# Side-chain swaps in a nanobody against a Dreissena polymorpha protein

The target is a caspase recruitment domain-containing protein from Dreissena polymorpha.

Target sequence: MILDVKDEFDSRYGKKYIAIMADTIKPLIVPSKVTCYLRSTRVISEEEVQLINNAEMMQGIEKAVDTLLDKMQQRHVYWYSHFVEALRHADMTEAVELLDIPELHTGIMLYNV

Starting nanobody, numbered sequentially along the chain: QVQLVESGGGLVQAEGSLRLSCLVSGDVGKILLLGWYRQAPGKQREFVARILSNGLIFYADSVRGRFTISKDNSKKTLYLQMGSLQPEDTAVYYCRLLTKTGYWGQGTQVTVSS

Structure prediction before any mutation:
Amino acid sequence: MILDVKDEFDSRYGKKYIAIMADTIKPLIVPSKVTCYLRSTRVISEEEVQLINNAEMMQGIEKAVDTLLDKMQQRHVYWYSHFVEALRHADMTEAVELLDIPELHTGIMLYNV
Amino acid sequence: QVQLVESGGGLVQAEGSLRLSCLVSGDVGKILLLGWYRQAPGKQREFVARILSNGLIFYADSVRGRFTISKDNSKKTLYLQMGSLQPEDTAVYYCRLLTKTGYWGQGTQVTVSS
């Protein structure tokens, strides 16, 4: 049933959950407030920080969030957990409420959709 | 002008059932989440159940299989059907609404006697 629950969630179930939740969380996220934390934990690179910041300035917050959600999934095995902590550090409590769900710790959340 | 009014709490014996209601009034805008939290004496408020705008439903492990959350959009009412109630379910139950802003109801007391 559950193999390596933590690694399996971030690499597989985290991607599915983010894909399902993207439109719901997008209005709650200010990407520039979380990119510093995500860089410091190596979830994203400095180049990716600049890409996200430029998208925000040139194309708006929704495009910047799309870019952030895409890039953060690519480098670090624990990207989802670090993302939730970045949101918590930046006091985005509404986004944390939507993303730090009990099923994150059990690995069975998406079976009920 | 957003208001959340809970009702349906009360005293019930163990193994009993209650149905809580939360009427949402006012111009709330886009709803992201409707849910129930509870706070027992001396404890922190804890998550019980929630429905997200995309239809996903989540339950705390302690209530899964015993409680059912639902909503009626035409009546602007959120429900919590609570079955197989135990003394540890005793708490004040709060309705939670999340839009761009979070709102809480005043709470309704649920007391489960042995």
């Amino acid at each position: 049933m559950i193999l390596d629950v933590k690694d399996e969630f971030d690499s597989r179930y985290g991607k599915k959950y983010i894909a399902i939740m993207a439109d719901t969380i997008k209005p709650l996220i200010v990407p520039s407030k979380v990119t510093c934390y995500l860089r410091s934990t190596r979830v994203i690179s400095e180049e990716e920080v600049q890409l996200i910041n430029n998208a925000e300035m040139m194309q708006g917050i929704e495009k910047a969030v799309d870019t952030l959600l895409d890039k953060m999934q690519q480098r670090h095995v624990y990207w989802y957990s670090h993302f939730v902590e970045a949101l918590r550090h930046a006091d985005m409590t509404e986004a944390v409420e939507l993303l730090d769900i009990p099923e994150l710790h059990t690995g069975i959340m998406l079976y009920n959709v | 002008q957003v208001q959340l009014v809970e009702s349906g709490g009360g005293l019930v014996q163990a193994e009993g059932s209650l149905r809580l209601s939360c009427l949402v009034s006012g111009d709330v805008g886009k709803i992201l989440l409707l849910g129930w939290y509870r706070q027992a004496p001396g404890k922190q408020r804890e998550f019980v159940a929630r429905i997200l705008s995309n239809g996903l439903i989540f339950y705390a492990d302690s209530v899964r299989g015993r409680f059912t959350i639902s909503k009626d959009n035409s009546k602007k009412t959120l429900y919590l059907q609570m079955g197989s109630l135990q003394p540890e379910d005793t708490a004040v139950y709060y309705c939670r609404l999340l839009t761009k802003t979070g709102y809480w109801g005043q709470g309704t007391q649920v007391t489960v006697s042995s």

All structures and binding effects described here were computed, and none were measured.

## Trial 1: Leu56Gly and Thr99Val

Leu56Gly with Thr99Val was expected to weaken binding greatly. The binder's Leu56, in CDR2, had only brushed target Tyr17, Ile20, Met21 and Val113, while Thr99, in CDR3, had grazed target Leu28. The variant could not be placed reliably. Glycine removes a hydrophobic side chain and makes a loop more flexible, but such light contacts hardly explain so large a loss.

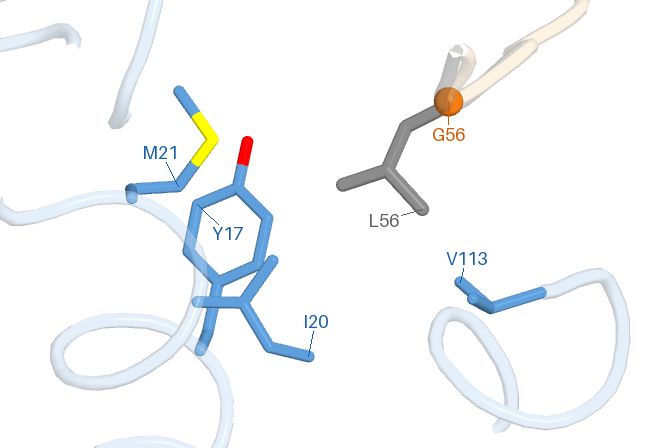
Leu56Gly laid onto the earlier pose near target Tyr17, Ile20, Met21 and Val113, with the old side chain gray, the new one orange and target residues blue. These views use one predicted model apiece and draw its polar contacts as dashes; the discussion ignores those that don't recur across predictions.

## Trial 2: Leu32Gly and Leu52Tyr

With Leu32Gly and Leu52Tyr swapped in, the nanobody ended up a far weaker predicted binder. Its Leu32 (CDR1) had rested on target Leu28, and its Leu52 (CDR2) on target Met21 and Leu98. No dependable pose emerged. Glycine may have left a gap, or tyrosine may have been too bulky and polar for that greasy spot.

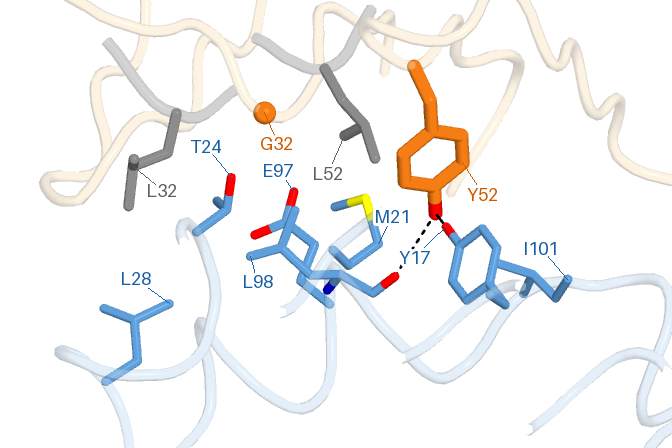
Leu52Tyr and Leu32Gly with nearby target residues, including Met21, Leu28 and Leu98.

## Trial 3: Asn54Val and Gly102Asn

When introduced together, Asn54Val and Gly102Asn impaired predicted binding. In CDR2, Asn54 had skimmed target Ile20, Met21 and Thr24, and valine settled against Ile20. In CDR3, Asn102 lost the glycine's faint contact with target Glu94. The binder's Leu33 also came off target Glu97, and its Phe47 off target Pro102, which may have outweighed the local gain.

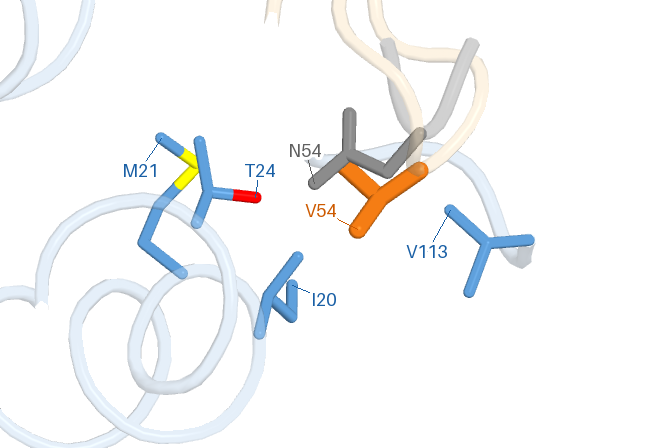
Asn54Val beside target Ile20, Met21, Thr24 and Val113.

## Trial 4: Gly55Phe and Thr101Arg

The modelled grip of the Gly55Phe and Thr101Arg variant neither tightened nor loosened appreciably, so the starting design remained the incumbent. Binder position 55 made no lasting target contact with either residue, and the new CDR3 arginine only just reached target Glu94. Elsewhere, the binder's Leu56 gained packing on target Tyr17 and Phe58 on target Pro102, while Leu52 left target Leu98. Extra bulk apparently did little where it scarcely met the target.

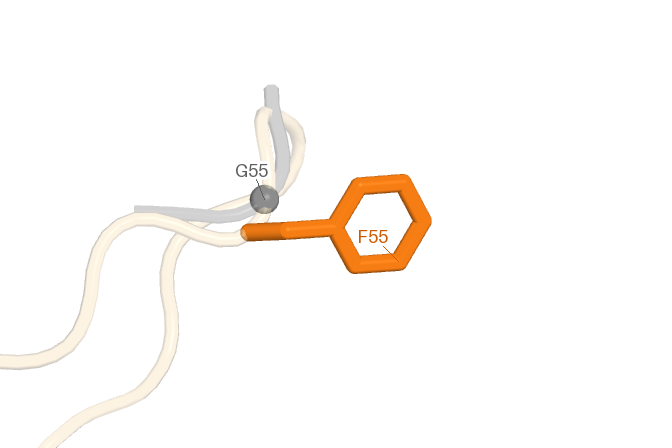
Gly55Phe, with no target residue close enough to be drawn.

## Trial 5: Leu52Ile and Thr99Ser

Leu52Ile with Thr99Ser was expected to leave binding about as it was, and neither was kept. Isoleucine sat against target Met21 and Leu98 just as leucine had, suggesting that either aliphatic shape fitted. Serine gave up the threonine's marginal contact with target Leu28 at no evident cost.

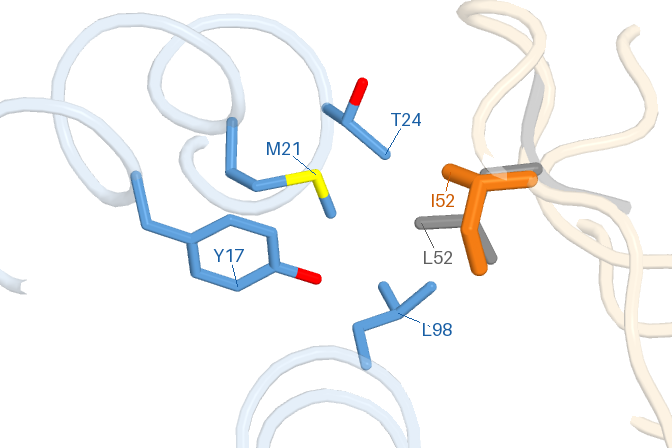
Leu52Ile beside target Tyr17, Met21, Thr24 and Leu98.

## Trial 6: Leu33Phe and Asn54Leu

Swapping in Leu33Phe and Asn54Leu produced a much weaker predicted binder, with no trustworthy pose. The binder's Leu33, in CDR1, had lain against target Glu97 and Leu98, whereas Asn54 had been only loosely engaged. A rigid ring may have crowded the already occupied site at 33, though the two effects could not be separated.

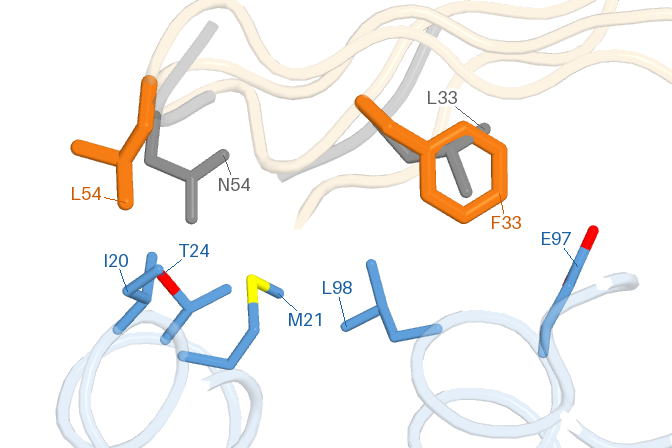
Leu33Phe and Asn54Leu with target Ile20, Met21, Thr24, Glu97 and Leu98.

## Trial 7: Leu32Tyr and Leu98Asn

Introducing Leu32Tyr and Leu98Asn severely impaired predicted binding and left the pose uncertain. The binder's Leu32 had covered target Leu28, and its own Leu98, in CDR3, had pressed on target Glu94 and Leu98. Tyrosine adds bulk and asparagine puts a polar amide in place of a hydrocarbon, so either could have spoiled a leucine-to-leucine contact.

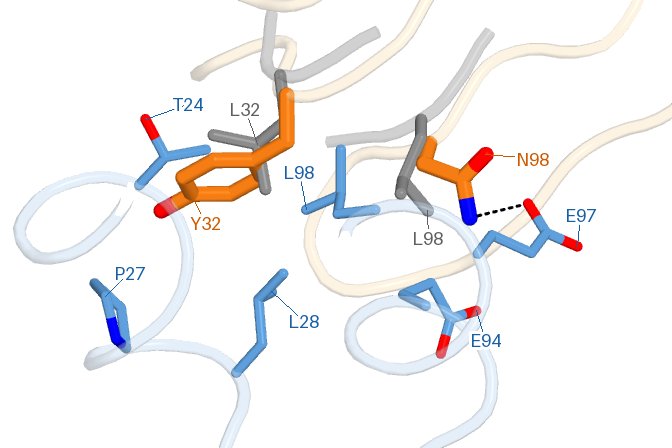
Leu32Tyr and Leu98Asn with nearby target residues, including Leu28, Glu94 and Leu98.

## Trial 8: Arg50Ser and Phe58Leu

The predicted grip of the Arg50Ser and Phe58Leu variant loosened drastically, and no convincing complex formed. In CDR2, Arg50 had hydrogen-bonded to the backbone of target Glu97, while Phe58 had lain across target Tyr17, Ile101 and Glu103. Serine probably could not span the distance to that backbone, and leucine offered less surface than the ring.

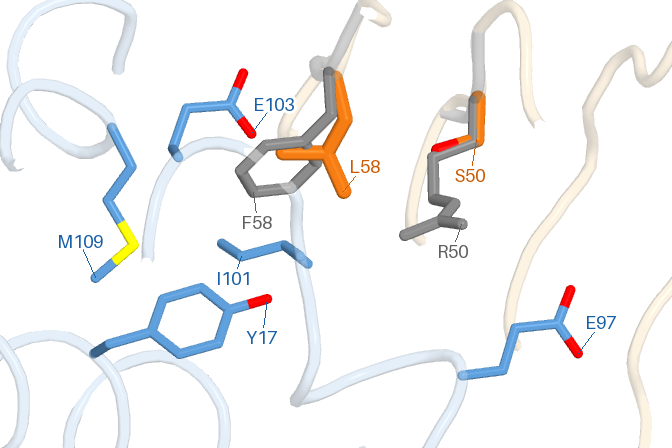
Phe58Leu and Arg50Ser laid onto the earlier pose near target Tyr17, Glu97, Ile101 and Glu103.

## Trial 9: Ser53Val and Arg96Gly

Ser53Val with Arg96Gly was expected to weaken binding sharply, and the variant had no reliable pose. The binder's Ser53, in CDR2, had merely grazed target Thr24, but Arg96, in CDR3, had formed a salt bridge with target Glu97. Losing that charge pair seemed the likelier cause.

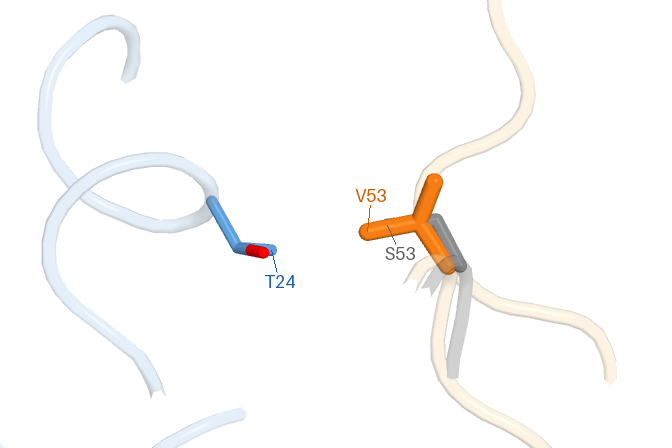
Ser53Val laid onto the earlier pose beside target Thr24.

## Trial 10: Ser53Gly and Phe58Gly

With Ser53Gly and Phe58Gly swapped in, the nanobody was predicted to bind much like the incumbent, which stayed. Gly53 lost touch with target Thr24, and Gly58 traded the ring's packing for a faint contact with target Pro102. The binder's Leu32 also left target Leu28. However, its Arg50 moved against target Ile101 and its Leu56 against target Tyr17, so neighbors may have covered for the missing ring.

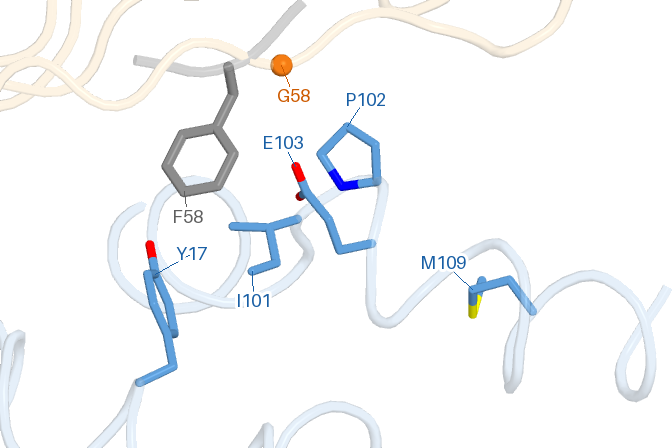
Phe58Gly beside target Tyr17, Ile101, Pro102, Glu103 and Met109.

## Trial 11: Arg50Ser and Leu98Phe

When introduced into this binder, Arg50Ser and Leu98Phe badly impaired predicted binding, leaving no credible pose. Serine again replaced the arginine that had reached the backbone of target Glu97. Phenylalanine kept binder position 98 hydrophobic, but may have been too large to lie against target Glu94 and Leu98.

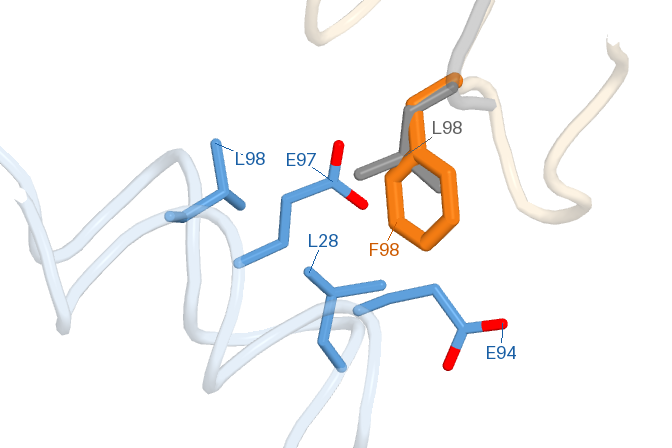
Leu98Phe laid onto the earlier pose near target Leu28, Glu94, Glu97 and Leu98.

## Trial 12: Asn54Trp and Arg96Asn

The modelled grip of the Asn54Trp and Arg96Asn variant loosened greatly, and its placement was uncertain. Tryptophan put a very large ring where Asn54 had skimmed target Ile20, Met21 and Thr24. Neutral asparagine could not reproduce the salt bridge from Arg96 to target Glu97, the likely weak point shared with trial 9.

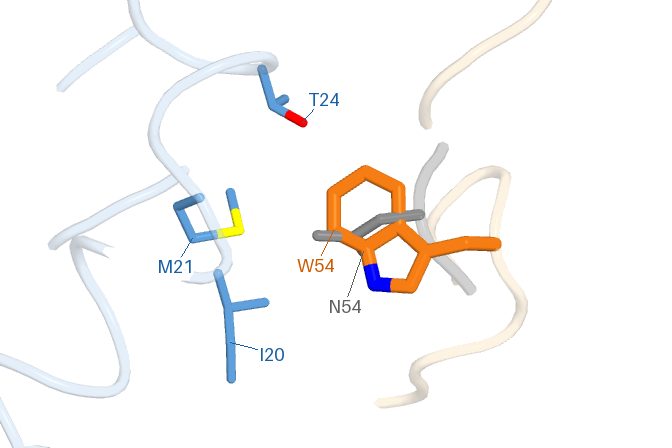
Asn54Trp laid onto the earlier pose near target Ile20, Met21 and Thr24.

## Trial 13: Leu52Val and Ser53Ile

Leu52Val with Ser53Ile was expected to improve binding, and both were carried forward in a new incumbent. The shorter Val52 came off target Met21 and only brushed target Leu98, while Ile53 packed against target Thr24, which serine had hardly reached. The binder's Asn54 also settled on target Ile20, and its Leu56 on target Tyr17. Trimming one side chain while enlarging the next may have seated CDR2 better along this helical face.

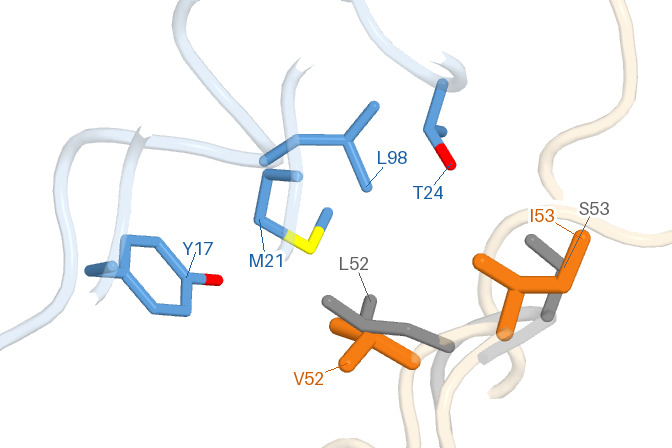
Leu52Val and Ser53Ile beside target Tyr17, Met21, Thr24 and Leu98.

## Trial 14: Arg50His and Lys100Trp

Swapping in Arg50His and Lys100Trp gave a far weaker predicted binder with no dependable pose. In the new incumbent, Arg50 had only lightly touched target Glu97, Asp100 and Ile101, and Lys100, in CDR3, had grazed target Glu94. Those contacts explained little, although both swaps removed positive charge near an acidic surface.

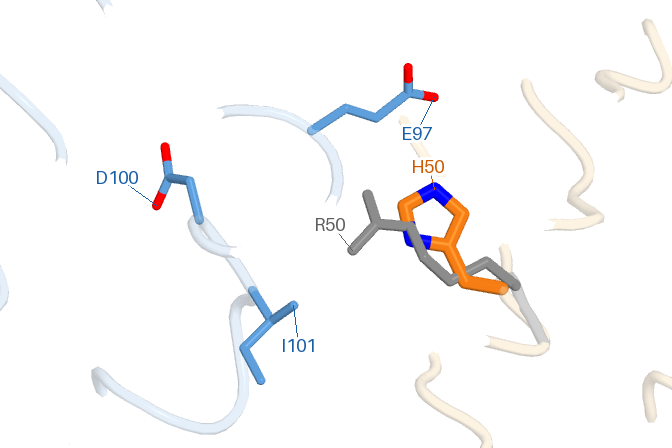
Arg50His laid onto the earlier pose near target Glu97, Asp100 and Ile101.

## Trial 15: Asn54Phe and Lys100Gly

Introducing Asn54Phe and Lys100Gly had little effect on predicted binding, so the incumbent stayed. Phe54 rested on target Ile20 as asparagine had, and Gly100 lost the slight contact with target Glu94. The binder's Arg50 gained a hydrogen bond to the backbone of target Asp100, Ile53 moved from target Thr24 to Met21, and Phe58 left target Glu103. Gains and losses apparently balanced.

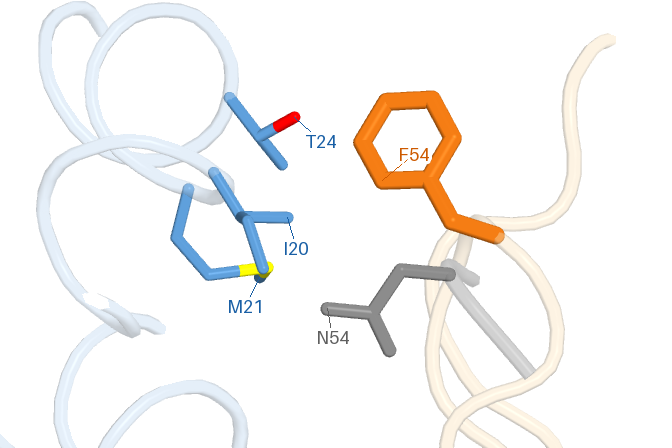
Asn54Phe beside target Ile20, Met21 and Thr24.

## Trial 16: Leu32Ala and Arg50Ser

The predicted grip of the Leu32Ala and Arg50Ser variant loosened, and the binder shifted. Its Leu32 had covered target Thr24 and Leu28, but alanine landed on target Met21. Ser50 packed against and hydrogen-bonded to target Glu103, which also picked up the binder's framework residues Tyr37 and Phe47. Meanwhile, Tyr37 lost its hydrogen bond to target Glu97, and Leu33 came off target Glu97 and Leu98. The new contacts seemed a poor substitute for the old ones.

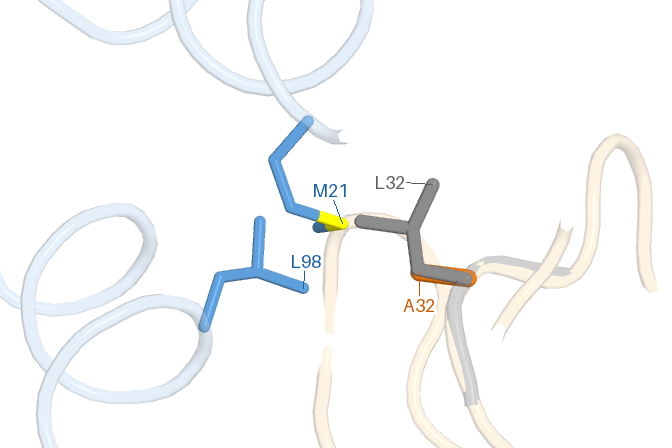
Leu32Ala near target Met21 and Leu98, with the old binder laid onto the new pose.

## Trial 17: Gly55Val and Phe58Leu

Gly55Val with Phe58Leu was expected to weaken binding. The pose shifted, with Val55 brushing target Met1 and Ile2, and Leu58 holding target Ile101 but not Tyr17 or Glu103. The binder's Arg50 engaged target Glu97 and the Asp100 backbone, but Ile53 moved from target Thr24 to Met21 and Asn54 left target Ile20. Since glycine had been tolerated at 58, the loss may have reflected the displaced loop more than the missing ring.

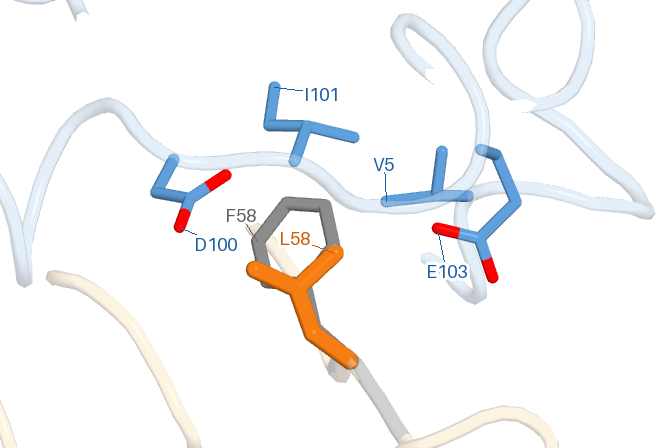
Phe58Leu near target Val5, Asp100, Ile101 and Glu103, with the old binder laid onto the new pose.

## Trial 18: Asn54Phe and Leu56Phe

With Asn54Phe and Leu56Phe swapped in, the nanobody ended up a stronger predicted binder, and this variant became the incumbent. Position 54 extended its packing from target Ile20 to Met21 as well, and position 56 from target Tyr17 to Ile20. The binder's Val52 and Ile53 both closed on target Met21, and Arg50 hydrogen-bonded to the backbone of target Asp100, although Ile53 left target Thr24 and Phe58 left target Glu103.

The two rings plausibly covered this hydrophobic patch more fully. Phe54 had brought no net gain alongside Lys100Gly, hinting that Phe56 or the pairing mattered, but neither swap was tried alone.

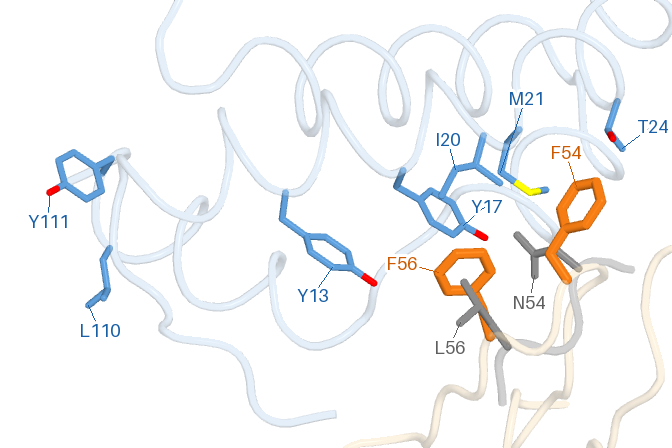
Leu56Phe and Asn54Phe with nearby target residues, including Tyr13, Tyr17, Ile20 and Met21.

## Trial 19: Phe58Lys and Leu98Lys

When introduced together, Phe58Lys and Leu98Lys greatly impaired predicted binding, and no reliable pose remained. The binder's Phe58 had lain on target Tyr17, Ile101 and Pro102, and its Leu98 against target Glu94 and Leu98. Despite the acidic residues nearby, burying charged amines in these largely nonpolar contacts was probably costly.

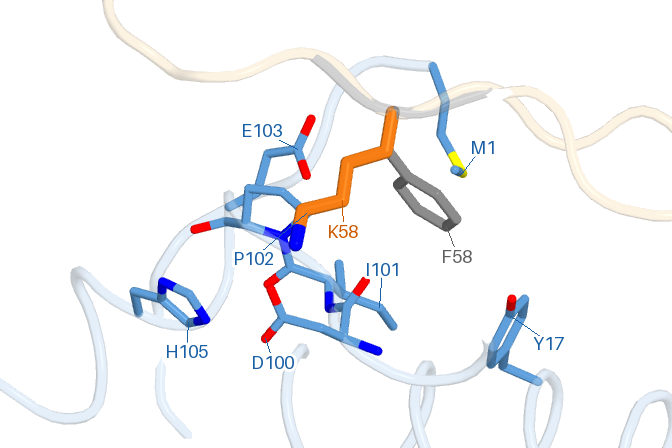
Phe58Lys laid onto the earlier pose near target residues including Tyr17, Ile101, Pro102 and Glu103.

## What the predictions favor against this target

The best design came from trial 18 and carried Leu52Val, Ser53Ile, Asn54Phe and Leu56Phe. It was predicted to bind far better than the start, with moderate confidence in the modelled interface.

Final sequence: QVQLVESGGGLVQAEGSLRLSCLVSGDVGKILLLGWYRQAPGKQREFVARIVIFGFIFYADSVRGRFTISKDNSKKTLYLQMGSLQPEDTAVYYCRLLTKTGYWGQGTQVTVSS

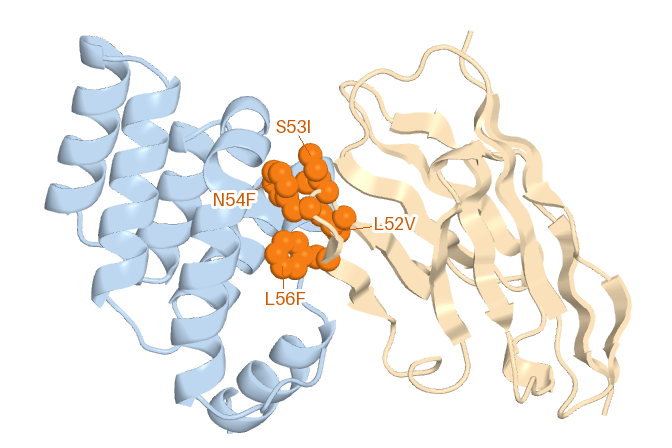
The final complex, with the target pale blue, the binder pale orange and side chains that differ from the start shown as orange spheres.

The predictions favored hydrophobic CDR2 side chains over target Tyr17, Ile20 and Met21: compact aliphatic ones at binder positions 52 and 53, and phenylalanines at 54 and 56. Phe58 extended this surface to target Ile101 and Pro102, though it was dispensable in one pairing, and framework Phe47 also rested on Pro102. Leucines at binder positions 32, 33 and 98 surrounded target Leu98, and every variant that replaced one fared worse.

The acidic side of the site favored long, positive side chains and hydrogen-bond donors. The binder's Arg96 formed a salt bridge with target Glu97, Tyr37 hydrogen-bonded to the same residue, and Arg50 reached the backbone of target Glu97 and Asp100. Framework Arg64, never swapped, paired with target Glu103 in the final model.

Because swaps always came in pairs, the cautions are inferences. The predictions argued against replacing the binder's Arg50 or Arg96, disturbing those three leucines, putting tyrosine at 52, or introducing charge into the nonpolar contacts. They gave no reason to add bulk at binder positions 55 or 101, which hardly met the target.